The target was the head decoration protein of Enterobacteria phage P21.

Target sequence: MVTKTITEQRAEVRIFAGNDPAHTATGSSGISSPTPALTPLMLDEATGKLVVWDGQKAGSAVGILVLPLEGTETALTYYKSGTFATEAIHWPESVDEHKKANAFAGSALSHAALP

Starting nanobody, numbered sequentially along the chain: AVQLQASGGGFVQPGGSLRLSCAASGFTFSYWNMGWFRQAPGKEREFVSAITWNGNNTYYADSVKGRFTISRDNSKNTVYLQMNSLRAEDTATYYCARLLGLLLEEMRNPDGADVWGQGTQVTVSS

Predicted structure:
């Protein structure tokens, strides 16, 4: 079992604030414009596709984008679990601090400040 | 088409310096982590350096730490490798790469890159 791998990942990349596993999944993309990695995602109610989280409802972010998109992709890979550094996440502009803090409430995702 | 074009290699004496450039096109460069790898004849391609998409974190192989500096200019879609205090063992073809992972293990592994430049030759000899 590779405890060293987990430590190296946290120390080198600084995108994780916890030791819990960051599992991924693939979903249908509704994103039509360039989008950076570590962007929070939500489900579009009309299409059921994954889109950029709009910051309007706490607990509605269901994933974090793994790879950047150009906006032409029909599928995307997202993290569905793990504890991410708040500083590394690409939050929506002007998001309310309580909605940011609780963006992923009820899911296996969380975020915290780096030490 | 997604392309990376590395340049700036050449012949240099031990102790000399070179600056490599890698021009990117066909993708949103400012969103991607980038890396440099090298391959000497008869050896496997090995990690040299990586830089995060925003430039805030840099990583180096132990063999080059303190001598090489990676940087990027997102306005020019270019990543650079400043190589100082060059040694004979730095002789290799240097490749820039677009990195798939955000974890150091993935950044170090050549399978963690999906786009490669053609490479530029660096030769260090008396």
């Amino acid at each position: 079992m590779v405890t060293k791998t987990i430590t190296e990942q946290r120390a080198e990349v600084r995108i994780f604030a916890g030791n819990d596993p960051a599992h991924t999944a693939t979903g249908s993309s509704g994103i039509s414009s360039p989008t950076p990695a570590l962007t929070p995602l939500m489900l579009d109610e009309a299409t059921g596709k994954l889109v950029v989280w709009d910051g309007q409802k706490a607990g509605s972010a269901v994933g974090i984008l793994v790879l950047p998109l150009e906006g032409t992709e029909t599928a995307l890979t997202y993290y569905k679990s793990g504890t991410f550094a708040t500083e590394a996440i690409h939050w929506p502009e002007s998001v309310d601090e309580h909605k940011k803090a609780n963006a992923f409430a009820g899911s296996a995702l969380s975020h915290a400040a780096l030490p | 088409a997604v392309q990376l074009q590395a340049s700036g290699g050449g012949f240099v004496q031990p102790g000399g310096s070179l600056r490599l450039s890698c021009a990117a096109s066909g993708f949103t460069f400012s969103y991607w982590n980038m890396g440099w790898f090298r391959q000497a004849p008869g050896k496997e391609r090995e990690f040299v350096s990586a830089i995060t998409w925003n430039g805030n974190n840099t990583y180096y192989a132990d063999s080059v730490k303190g001598r090489f500096t990676i940087s990027r200019d997102n306005s020019k879609n270019t990543v650079y490798l400043q190589m100082n205090s060059l040694r004979a063992e730095d002789t290799a073809t240097y490749y820039c790469a677009r990195l798939l992972g955000l974890l150091l293990e993935e950044m170090r592994n050549p399978d963690g890159a999906d786009v490669w430049g053609q490479g530029t030759q660096v030769t260090v000899s008396s």

All structures were computed, and every effect on binding was predicted from them rather than measured.

## Candidate 1: position 105

The replacement p.Glu105Leu removed a negative charge from the binder's CDR3. Glu105 had no assignable contacts, because the starting design could not be placed reliably on the target. The change seemed to do nothing for predicted binding. Placement stayed uncertain, and the starting sequence remained the working design.

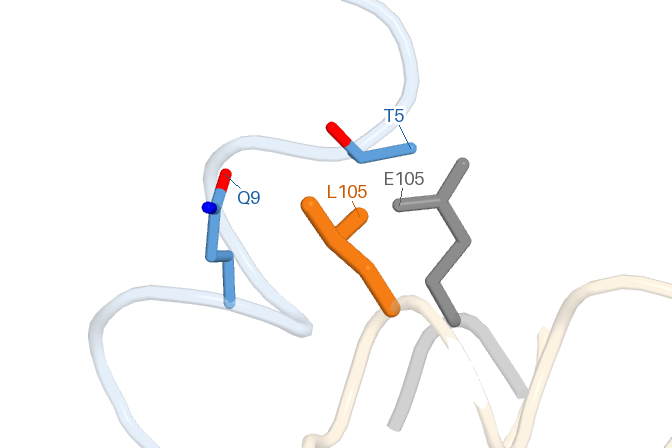
The p.Glu105Leu site, with the old side chain in gray, the new one in orange, and target Thr5 and Gln9 in blue. The close-ups each come from a single predicted structure, whose polar contacts are dashed; the text counts only contacts that most of the models share.

## Candidate 2: position 99

In CDR3, p.Leu99Phe put an aromatic ring in place of a leucine whose partners were unknown. Introduced into the working design, it produced a loss in predicted binding and was dropped. No dependable binding mode emerged to explain why.

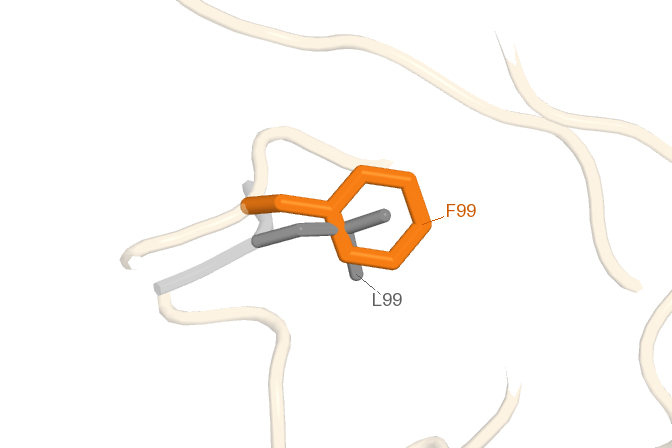
The p.Leu99Phe site, with no target residue near enough to draw.

## Candidate 3: position 31

With p.Tyr31Arg, a CDR1 aromatic of undetermined contacts became long, flexible and positively charged. The prediction marked this as probably a worse binder, and it was set aside. Where the arginine would lie on the target remained unclear.

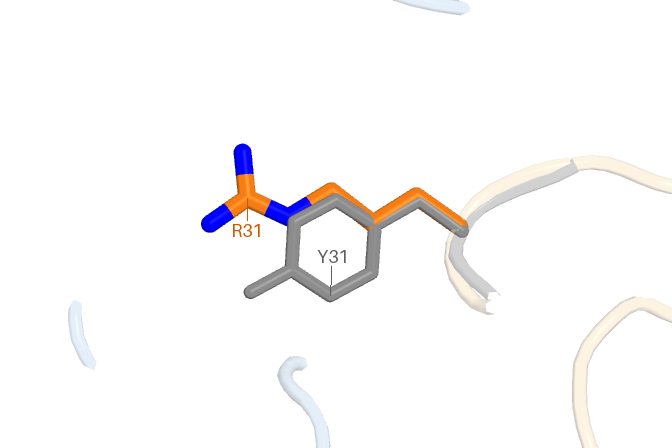
The p.Tyr31Arg site, with the old binder laid onto the new pose and no target residue within drawing range.

## Candidate 4: positions 32, 59 and 100

The combination p.Trp32Leu/p.Tyr59Trp/p.Leu100Thr shrank a CDR1 side chain, enlarged one in CDR2 and made one in CDR3 polar. None of the old residues had established contacts. This binder was predicted to underperform the working design and was discarded. Its placement was unreliable, and no single replacement could be blamed.

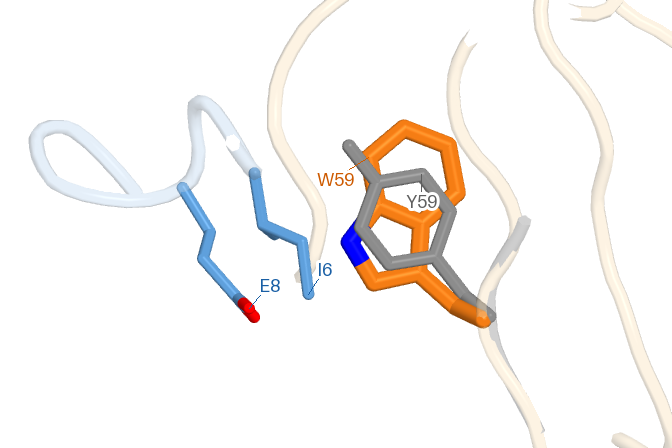
The p.Tyr59Trp site with target Ile6 and Glu8, the old binder superimposed on the new pose.

## Candidate 5: valine at 102

The replacement p.Leu102Val shortened a hydrophobic CDR3 residue that had no defined partners. It was flagged for a loss in predicted affinity, so the working design kept leucine. The complex was too uncertain to supply a reason.

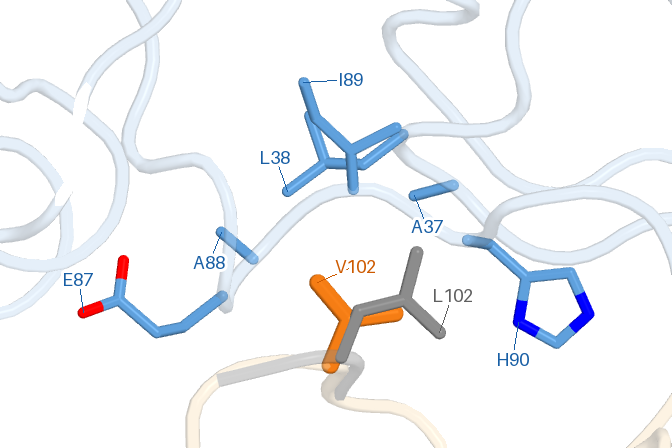
The p.Leu102Val site with target residues including Ala37, Leu38 and His90, the old binder overlaid on the new pose.

## Candidate 6: serine at 102

The same leucine, its contacts still unknown, became small and polar in p.Leu102Ser. The computed result read as a probable loss in affinity, and serine was not kept. Like valine, it offered less hydrophobic surface, but without a trustworthy pose that explanation was only a guess.

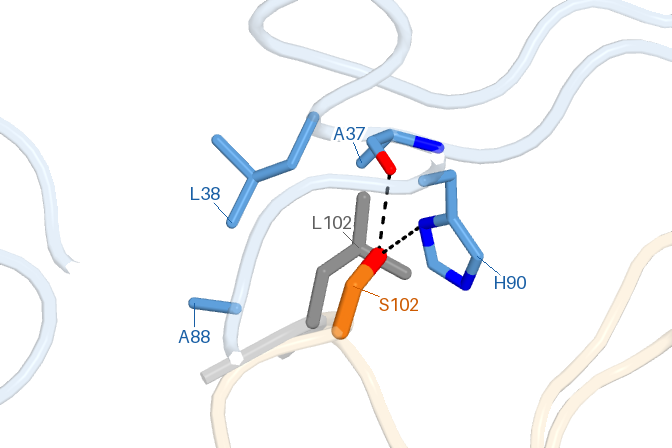
The p.Leu102Ser site with target Ala37, Leu38, Ala88 and His90, the old binder overlaid on the new pose.

## Candidate 7: positions 27, 32 and 59

In p.Phe27Tyr/p.Trp32Phe/p.Tyr59His, two CDR1 rings and one CDR2 ring, all without assigned contacts, were exchanged for other aromatics. The changes seemed to hurt predicted binding and were dropped. The binder still lacked a convincing placement, and their effects could not be separated.

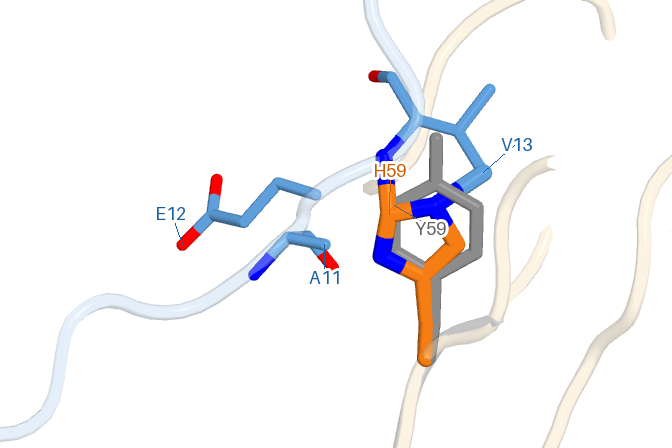
The p.Tyr59His site with target Ala11, Glu12 and Val13, the old binder superimposed on the new pose.

## Candidate 8: valine at 32

The replacement p.Trp32Val traded a bulky CDR1 indole, whose partners were unresolved, for a small branched side chain. In the working design it produced a loss in modelled binding, so tryptophan stayed. The geometry was again too doubtful to interpret.

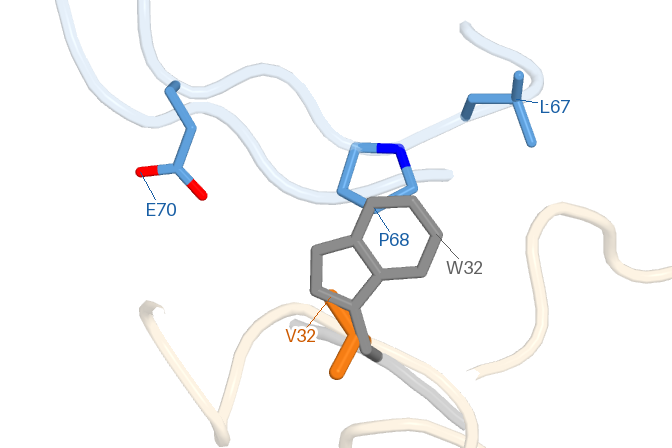
The p.Trp32Val site with target Leu67, Pro68 and Glu70.

## Candidate 9: serine at 53

In CDR2, p.Trp53Ser exchanged another tryptophan of unknown contacts for a small polar residue. The prediction marked this as a far better binder, and it became the working design.

The nanobody now had a credible position on the target, although Ser53 itself made no consistent contact. Removing bulk may have let the neighboring loops settle in this particular sequence, but direct contacts did not explain the gain.

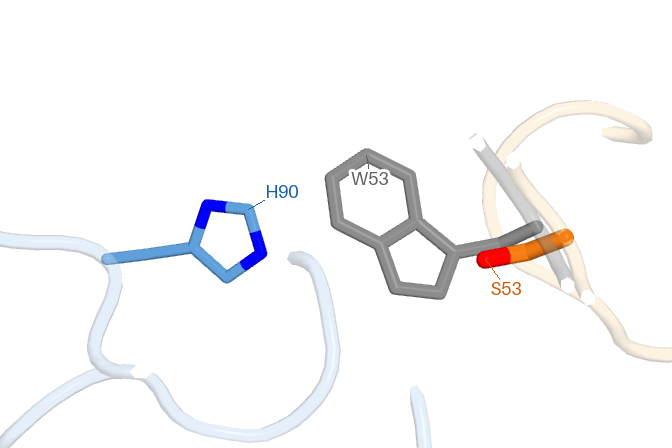
The p.Trp53Ser site with target His90.

## Candidate 10: positions 32, 102 and 104

The combination p.Trp32Tyr/p.Leu102Val/p.Leu104Val made each of its side chains smaller. In CDR1, Trp32 had rested against target Pro68. In CDR3, Leu102 had lain against target Ile15 and Leu38, and Leu104 against target Gln9.

This binder was predicted to underperform the working design by a wide margin and was discarded. It could no longer be placed reliably. Trimming several contacting residues at once may have removed too much support, though the loss could not be assigned to any one of them.

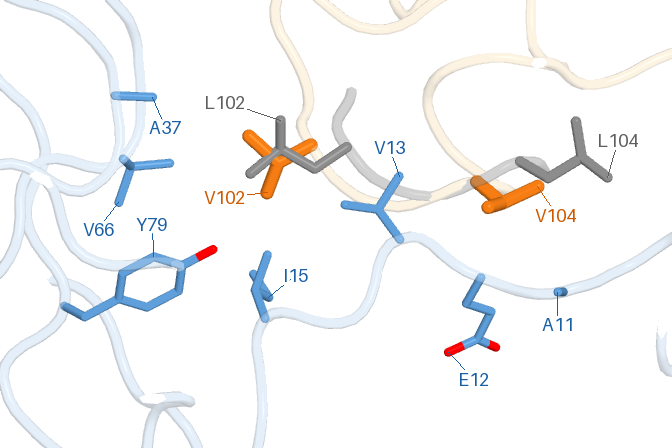
The p.Leu102Val/p.Leu104Val sites with target residues including Glu12, Ile15, Val66 and Tyr79.

## Candidate 11: positions 31, 100 and 102

The combination p.Tyr31Ile/p.Leu100Pro/p.Leu102Val altered CDR1 and CDR3. Binder Tyr31 had covered the target's loop residues Pro34, Thr35, Pro36 and Pro68. Binder Leu100 had touched target Leu67, while Leu102 had met target Ile15 and Leu38. The candidate was flagged for a gain in predicted affinity and became the working design.

The pose shifted. Ile31 and Val102 kept their predecessors' partners, whereas Pro100 only grazed target Val66, Leu67 and Pro68. Elsewhere, binder Thr28 reached target Pro34, binder Trp32 formed a hydrogen bond to target Glu70, and binder Arg108 formed a salt bridge with target Glu12. Binder Leu104 left target Gln9.

Proline restricts the backbone and may have steadied CDR3, while isoleucine plausibly suited the nonpolar proline rings of the target. No replacement could be credited alone. Val102 had appeared in two poorer candidates, which suggested that its effect depended on its surroundings or was outweighed here.

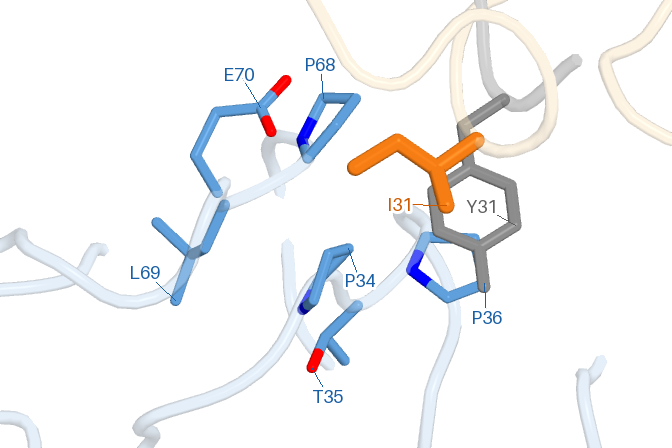
The p.Tyr31Ile site with target residues including Pro34, Thr35, Pro36 and Pro68.

## Candidate 12: position 58

The replacement p.Thr58Met lengthened a CDR2 residue that had just brushed target Ala11. The computed result read as a probable loss in affinity, and threonine was retained.

Met58 found no lasting partner. Binder Glu44 gained contacts with target Thr3 and Lys4 and a backbone hydrogen bond to target Thr5, but binder Leu104 and Arg108 both lost their hold on target Glu12. The new contacts near the target's N terminus apparently did not make up for those lost at this helical glutamate.

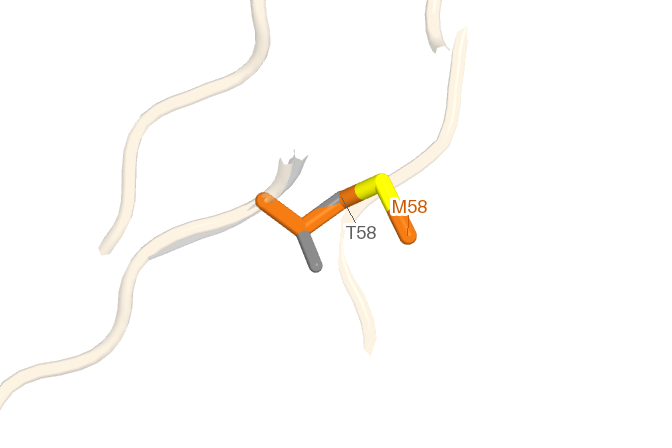
The p.Thr58Met site, with the old binder laid onto the new pose and no target residue near enough to draw.

## Candidate 13: tryptophan at 53

With p.Ser53Trp, the starting residue returned to CDR2, where serine had been only skimming target Pro36 and His90. The change seemed to help predicted binding and was carried forward.

Trp53 pressed against both target residues, probably because its broad ring spanned a gap that serine could not fill. The opposite replacement had been strongly favored in candidate 9, but positions 31, 100 and 102 had since changed and the pose had moved. The value of a large side chain here therefore appeared to depend on the other loops.

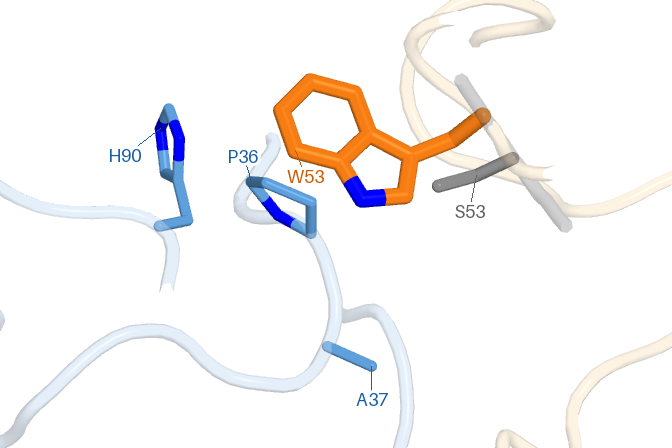
The p.Ser53Trp site with target Pro36, Ala37 and His90.

## Candidate 14: tyrosine at 32

The replacement p.Trp32Tyr changed the CDR1 residue that had leaned on target Pro68 and hydrogen-bonded to target Glu70. Introduced into the working design, it produced a gain in predicted binding and was kept.

Tyr32 preserved the proline contact without the hydrogen bond, so that bond appeared dispensable. Aromatic faces pair well with proline rings, and the smaller ring may have fitted this pose more easily, though the contacts alone did not explain the gain. Leucine, phenylalanine, valine and tyrosine itself had all occupied this position in poorer candidates, but in earlier backgrounds, and only valine had been tried alone.

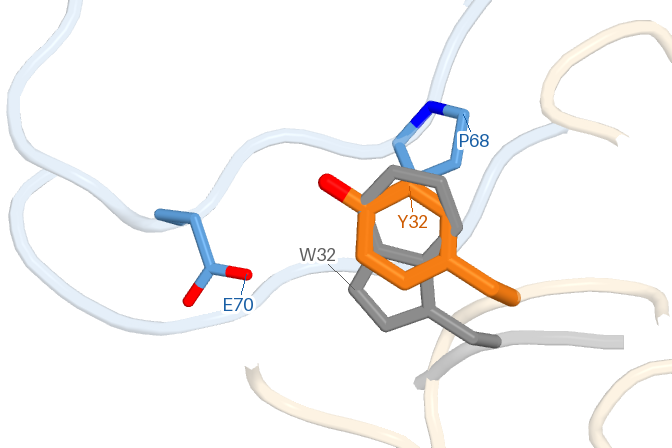
The p.Trp32Tyr site with target Pro68 and Glu70.

## Candidate 15: position 104

In CDR3, p.Leu104Val shortened a side chain that had lain against target Glu12. The prediction marked it as probably a neutral change, and the working design kept leucine. Val104 touched the same glutamate, suggesting that this contact did not need leucine's extra reach.

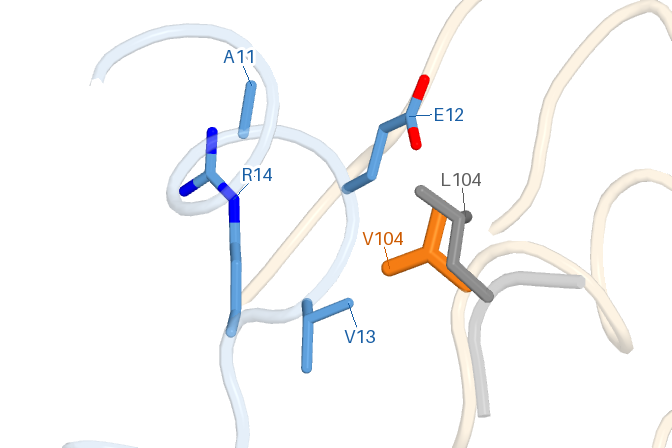
The p.Leu104Val site with target Ala11, Glu12, Val13 and Arg14.

## The resulting design and the target's preferences

Candidate 14 ranked best overall, with a confidently modelled interface and far better predicted binding than the start. It carried p.Tyr31Ile/p.Trp32Tyr/p.Leu100Pro/p.Leu102Val, position 53 having returned to tryptophan.

Final sequence: AVQLQASGGGFVQPGGSLRLSCAASGFTFSIYNMGWFRQAPGKEREFVSAITWNGNNTYYADSVKGRFTISRDNSKNTVYLQMNSLRAEDTATYYCARLPGVLLEEMRNPDGADVWGQGTQVTVSS

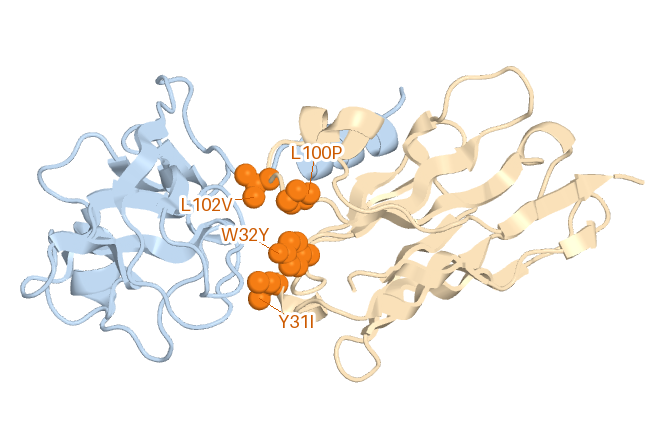
The whole final complex, with the target in pale blue, the binder in pale orange and side chains differing from the start as orange spheres.

The predictions favored nonpolar and aromatic side chains over the target's proline-bearing loops. Branched Ile31 of the binder covered target Pro34, Thr35, Pro36 and Pro68, and Tyr32 set a ring against target Pro68. Once Ile31, Pro100 and Val102 were present, a large aromatic at binder position 53 was preferred over serine against target Pro36 and His90. In CDR3, aliphatic residues met a hydrophobic patch, Val102 on target Ile15 and Leu38, and Leu103 on target Ile15 and Phe16. At binder position 104, either leucine or valine served against target Glu12.

Polar residues completed the interface, although none of the following was varied alone. Binder Thr28 touched target Pro34 and hydrogen-bonded to target Glu70, and binder Asn57 lay against target Arg14. Target Glu12 met binder Tyr59 and formed a salt bridge with framework Lys65, while nearby framework Asp62 was a possible source of repulsion.

The predictions argued against methionine at binder position 58, which came with lost contacts to target Glu12, and against shrinking positions 32, 102 and 104 together in the Ser53 background where that was tried. They favored keeping Ile31, Pro100 and Val102 as a set, and judging each side chain's size afresh whenever the pose changed.